# Side-chain preferences at a minibinder interface with a YcnI-like protein

A proline set between two stretches of strand, with valine, isoleucine and tyrosine side chains nearby, marks the site studied here on a YcnI-like domain-containing protein from Pseudomonadota. A helical minibinder of 69 residues lays its second helix across this patch. All structures are computed rather than measured, and every effect described rests on how a structure prediction model rates the interface.

Target sequence: MNKYLLSAGAFLVLGTSAAFAHITLETQEAAVGSTYKAILRVPHGCDGKATIALRVQIPEGVIAVKPMPKPGWTLQVKKGKYDKSYQLYGQAVTDGVKEVDWSGGSLPDEFYDEFVFRATLTADLPVGQKLYFPVVQECDGAADRWIEIPAAGQDEDALESPAPGIKLLPKK

Starting binder: NEIKESMDDDAFWSYARLSQLAQTSPIAAGYLERVDALAKEGPEKYRDEILRTMREGIEAYEREQRAAQ

Modelled complex:
Amino acid sequence: MNKYLLSAGAFLVLGTSAAFAHITLETQEAAVGSTYKAILRVPHGCDGKATIALRVQIPEGVIAVKPMPKPGWTLQVKKGKYDKSYQLYGQAVTDGVKEVDWSGGSLPDEFYDEFVFRATLTADLPVGQKLYFPVVQECDGAADRWIEIPAAGQDEDALESPAPGIKLLPKK
Amino acid sequence: NEIKESMDDDAFWSYARLSQLAQTSPIAAGYLERVDALAKEGPEKYRDEILRTMREGIEAYEREQRAAQ
Repeated sequence: MNKYLLSAGAFLVLGTSAAFAHITLETQEAAVGSTYKAILRVPHGCDGKATIALRVQIPEGVIAVKPMPKPGWTLQVKKGKYDKSYQLYGQAVTDGVKEVDWSGGSLPDEFYDEFVFRATLTADLPVGQKLYFPVVQECDGAADRWIEIPAAGQDEDALESPAPGIKLLPKK
Repeated sequence: NEIKESMDDDAFWSYARLSQLAQTSPIAAGYLERVDALAKEGPEKYRDEILRTMREGIEAYEREQRAAQ
């Protein structure tokens, strides 16, 4: 057997399993000023381990967040003040959900599941840019952190652990 | 692994927040560039400076936002 065929370098070039590893959002574009149903797709665990927690940071300009309870999971939110006041149906909104945490469940590596919340994308969000929802995936003895956001001009496809994101479209 | 606890959830959220701010803020982008450079040199070796740089970047952005009000 040729020991060079087992080199990490060649293995990294041929590592196509990364194509299945990313946590992504099902709907990857939405208009500002709209209600958005966020469906986080979890296709695998961490290093073959079951997912036991999923924690999501809510970016600024996303308000009226209502996460969906999941049977077998504990759902908690962390609330806080927004950087500015937003309008929701003519009323000022200055605080709300900034983090959503599902924990205490078990999603085996070989199974697929989804984690869902509804939110309002405020009209204040920058049309034409992507908006990212950083995610920490905790597994039994491991974790994957989907927190990388491309710099201006950086190829998003080159990131190892990109945050799930949506393209912001003009208000309808 | 004890390294995981050294770089706690606060650090990861700070990095993600700074990265998103860098999309539209040259101030945040400058700080992010420094954070990335330190992390390439040695994330364990420069851990405290990375954490401080991220905090400073977010604070500088927040000052910019208050000045714009």

The proline is target P134, and binder W13 and A16 both rest on it. Binder F12 lies against target R145 and I147, while S19, Q20 and Q23, further along the helix, meet target I149. Each design makes one swap in the template, meaning the best design up to that point, and is compared with it.

## Helix 2 along the target's strands

The swap W13R makes the modelled interaction weaker. Tryptophan covers target V56, P134, V135 and V136, leans on R55, Q57 and E99, and donates a hydrogen bond to E99. The arginine design cannot be placed reliably, so its contacts are unknown. A flexible, charged chain is probably a poor substitute for a broad ring on this partly nonpolar surface, and the template keeps W13.

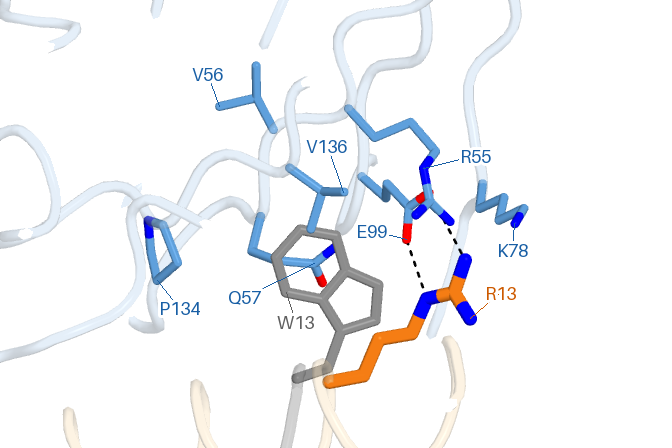
W13R, with the old side chain in gray, the new one in orange, and target residues including R55, Q57, E99 and P134 in blue. Dashes in these pictures mark polar contacts in a single prediction; the text follows the consensus of the predictions, so the two can differ.

With Q23R, the modelled interaction gets stronger. Glutamine lies against target I149 and hydrogen-bonds to the backbone of P150. Arginine keeps that bond but rests on target Y132, and the binder shifts its position. The longer side chain may help by reaching the aromatic ring while still serving the backbone. This design becomes the template.

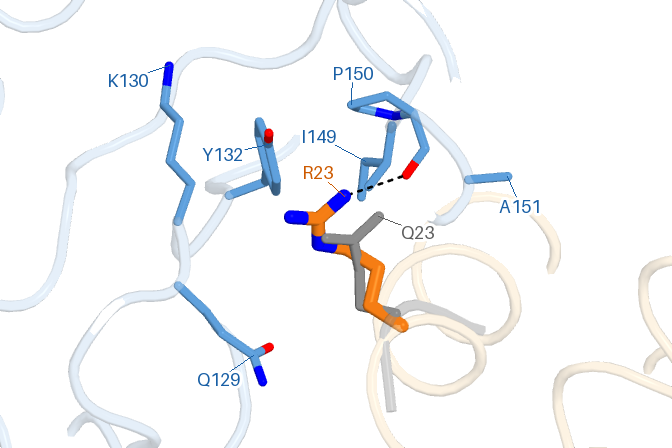
Q23R beside target Y132, I149 and P150.

One helical turn earlier, Q20V leaves the modelled interaction far weaker. Glutamine hydrogen-bonds to the backbone of target Y132 and touches both Y132 and I149, whereas valine retains only I149. The binder moves, and its R23 also loses Y132. Short and unable to form a side-chain hydrogen bond, valine apparently cannot hold this part of the helix against the strand. Q20 stays.

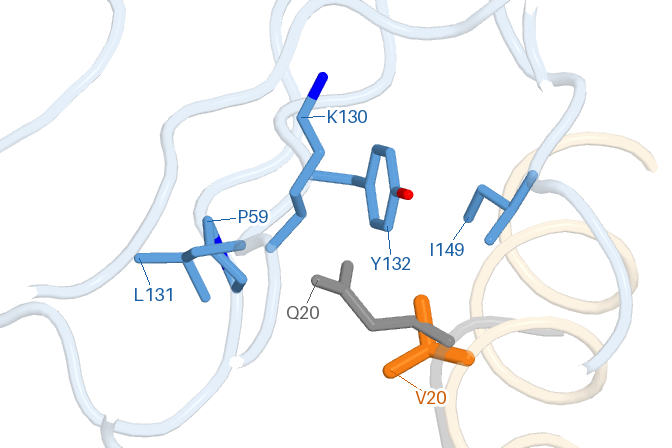
Q20V near target L131, Y132 and I149.

W13F strengthens the modelled interaction. Phenylalanine covers the same target residues as tryptophan, giving up the hydrogen bond to E99 while its backbone forms one with Q57. As the binder resettles, its K4 hydrogen-bonds to target S161, and its D9 meets target V136 and forms a salt bridge with R145. The smaller ring plausibly lets the helix sit better. F13 joins R23 in the template.

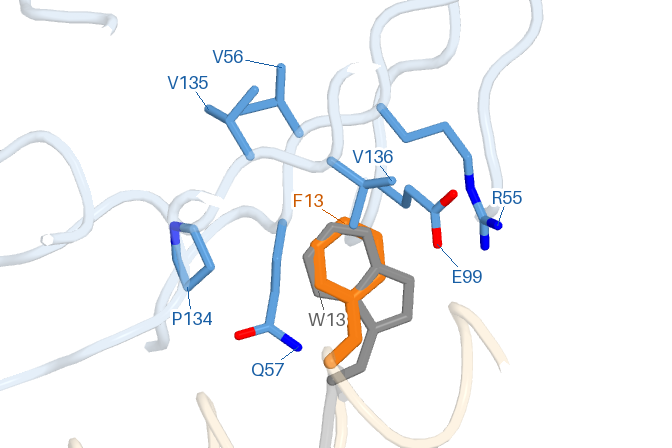
W13F among target R55, Q57, E99, P134 and V136.

## The D83 loop, the R145 patch and the central surface

On helix 4, E62A also yields a stronger modelled interaction. Glutamate places its negative charge close to that of target D83, while alanine simply rests against this loop residue. Binder Q65 now touches D83 too, and binder R17 gains a salt bridge with target E60, although binder R66 approaches the similarly charged target K81. Relief of repulsion at D83 is the likely benefit, and A62 is carried forward.

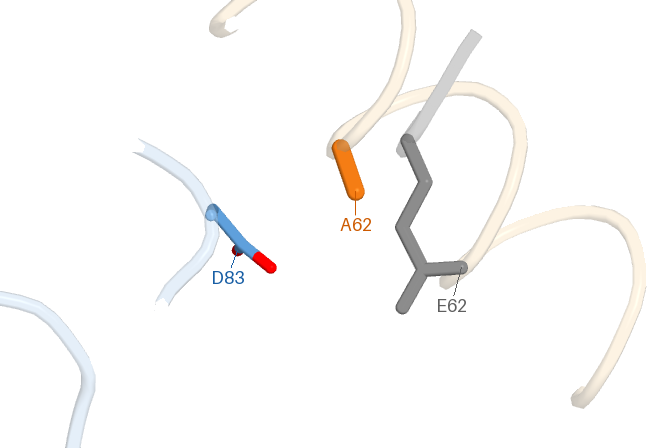
E62A opposite target D83.

The modelled interaction grows stronger with F12L. Phenylalanine touches target R145 and I147, and leucine only R145. Binder K4 and A16 now reach I147, with K4 also lying against target E148, while binder F13 loses target V56 and its backbone bond to Q57. A less bulky nonpolar residue may give its neighbours room to approach. The template takes on L12.

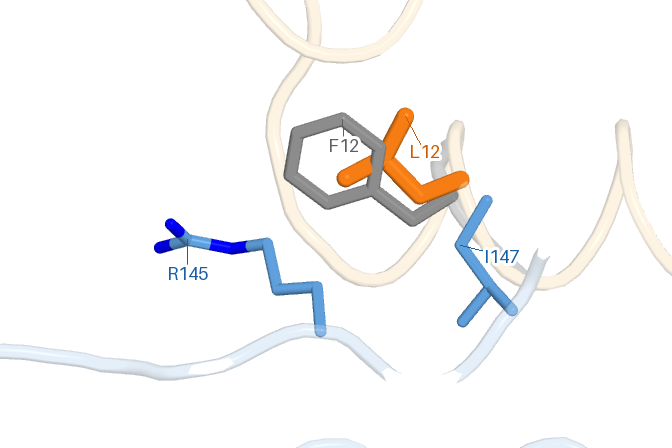
F12L next to target R145 and I147.

F13T produces a weaker modelled interaction. In the template, the ring spans target R55, Q57, E99, P134, V135, V136 and I147, but threonine reaches only Q57. Binder K4 also loses I147, and binder D10 loses its salt bridge with R55. Threonine seems too small to cover this surface, so F13 is retained.

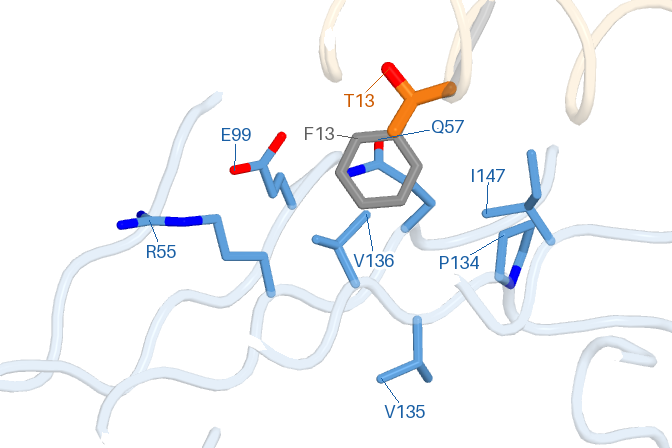
F13T with target Q57, P134, V136 and I147 among the surrounding residues.

On helix 1, K4Y leaves the modelled interaction about the same. Tyrosine lies against target I147 and E148 as lysine does, but lacks the salt bridge to E148 and the hydrogen bond to S161. Binder L12 moves from target R145 to I147, which binder A16 no longer touches. The lysine's polar contacts appear dispensable or offset, and the template is unchanged.

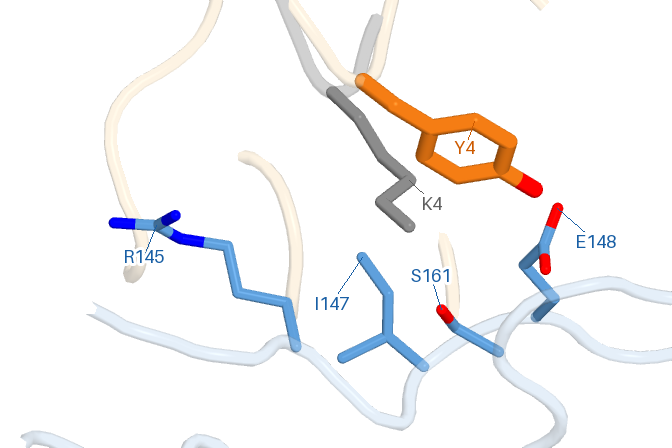
K4Y near target I147, E148 and S161.

R66K makes little difference to the modelled interaction. Arginine rests on target K81 and D83 and hydrogen-bonds to the backbones of Y82 and D83. Lysine keeps only the backbone bond to D83, but no longer brings a positive charge close to K81. The loss and the relief may cancel. R66 remains in place.

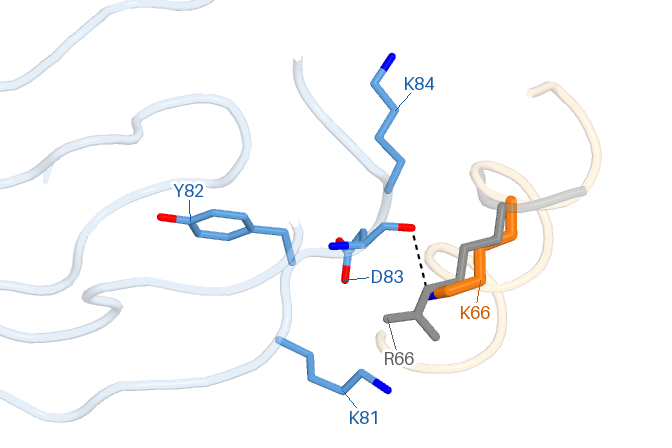
R66K alongside target K81, Y82, D83 and K84.

L12D weakens the modelled interaction. Aspartate keeps leucine's contact with target R145, adds a salt bridge to it and touches I147. However, binder D9 leaves R145 and V136 to pair with target R55, and binder D10 loses its own bridge to R55. The added acid may merely displace existing pairings while being costly to shield from water. The template keeps L12.

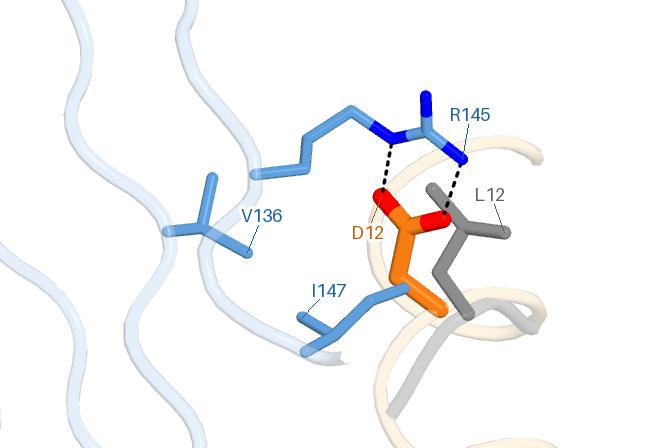
L12D beside target V136, R145 and I147.

In the F13N design, the modelled interaction is weaker. Of the broad surface under phenylalanine, asparagine touches only target Q57. Binder D10 loses its bridge to target R55, and binder A16 parts from target I147. Together with the threonine and arginine designs, this suggests that the position needs the flat, nonpolar area of an aromatic ring. F13 stays.

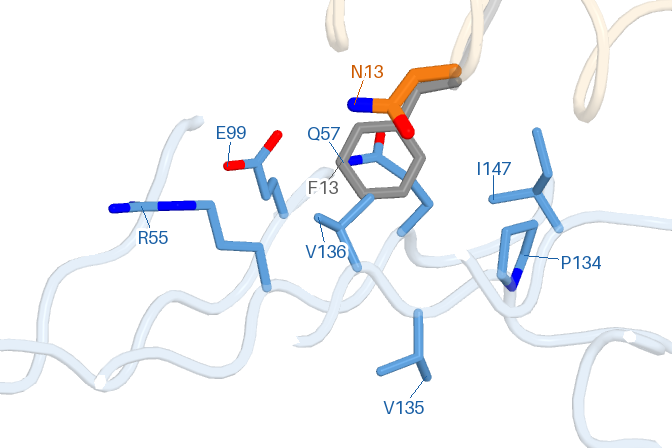
F13N facing target R55, Q57, E99, P134 and V136.

A16T likewise gives a weaker modelled interaction. Alanine fits against target P134 and I147. Threonine touches P134 and I149 and hydrogen-bonds to the backbone of I147, but binder K4, L12 and F13 lose their packing against target E148, R145 and V135, respectively. The branched side chain probably disturbs a close fit by more than its new bond repays, and alanine is kept.

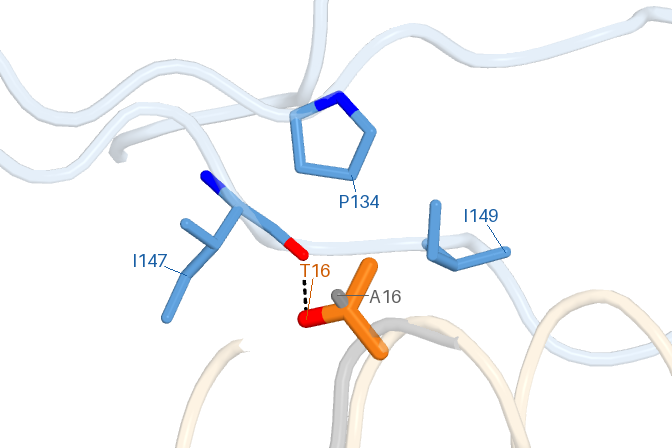
A16T against target P134, I147 and I149.

## The flanks of helix 2

With L21Q, the modelled interaction is essentially unchanged. Leucine and glutamine both only graze target D83. Binder Y61 loses D83 and binder R66 draws away from target K81, with no evident net effect. Position 21 seems too peripheral for this change in polarity to matter, and the swap is not carried forward.

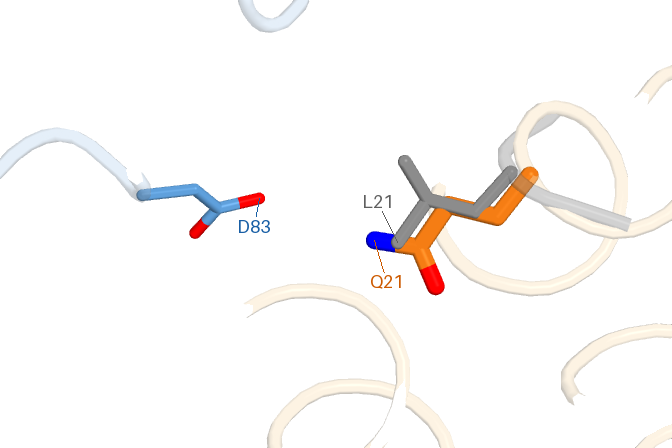
L21Q near target D83.

The modelled interaction holds roughly steady with D9G. Aspartate touches target V136 and pairs with R145, while glycine merely brushes R55. Binder K4 and A16 lose target I147, but new salt bridges link binder K4 to target E160 and binder D10 to target K78. These alternative pairings may compensate for what is lost. The template retains D9.

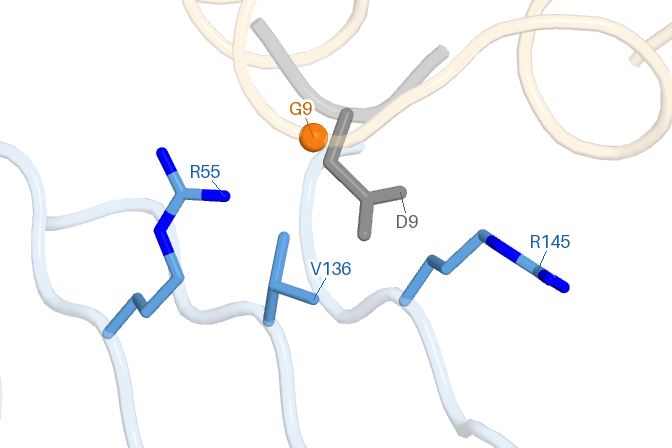
D9G with target R55, V136 and R145.

R17Q has no clear effect on the modelled interaction. Arginine forms salt bridges with target E60 and D83 while lying near the positive K98, and glutamine makes only glancing contact with Q57. The contacts do not fully explain this tolerance, although removing repulsion from K98 could offset part of the loss. R17 is kept.

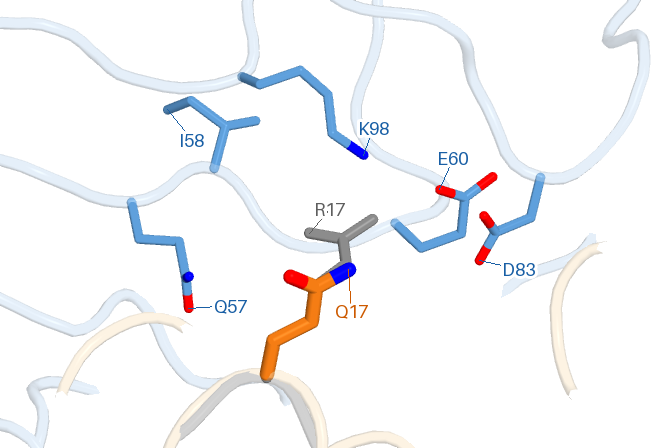
R17Q among target Q57, E60, D83 and K98.

After S19A, the modelled interaction stays much as it is. Serine and alanine each just skim target I149, so the hydroxyl appears to contribute little. The template keeps S19.

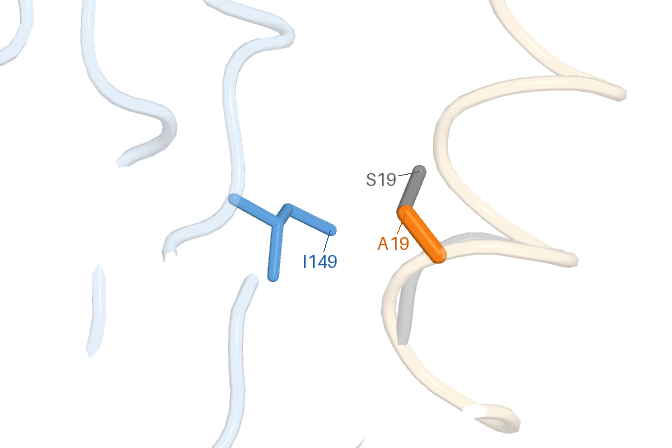
S19A beside target I149.

## The interface as a whole

The best design of the series carries F12L/W13F/Q23R/E62A. Its interface is predicted with confidence, and its modelled interaction is far stronger than that of the starting binder.

Final binder: NEIKESMDDDALFSYARLSQLARTSPIAAGYLERVDALAKEGPEKYRDEILRTMREGIEAYAREQRAAQ

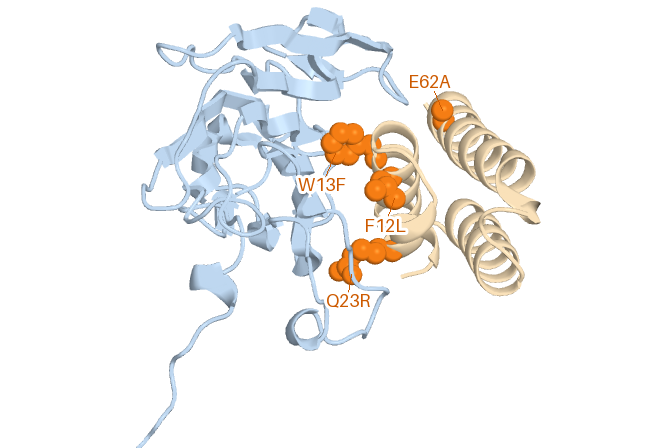
The final complex, with the target in pale blue, the binder in pale orange and the side chains changed by F12L/W13F/Q23R/E62A as orange spheres.

The predictions favor an interface carried by one face of helix 2. Binder position 13 calls for an aromatic ring over target P134, V135 and V136, with phenylalanine preferred to tryptophan. Beside it, a medium-sized nonpolar leucine suits position 12 and a small alanine suits position 16. Glutamine at 20 supplies a hydrogen bond to the backbone of target Y132, and arginine at 23 reaches both that tyrosine and the backbone of P150. On helix 4, a small neutral residue at 62 is favored opposite target D83.

The predictions argue against arginine or small polar residues at binder position 13, acids at 12 and 62, threonine at 16 and, especially, valine at 20. Positions 4, 9, 17, 19, 21 and 66 each tolerate the one swap tried, even where it removes a salt bridge. In these models, the target rewards a close fit around its proline and well-placed bonds to its backbone near Y132 more than charge pairs at the rim.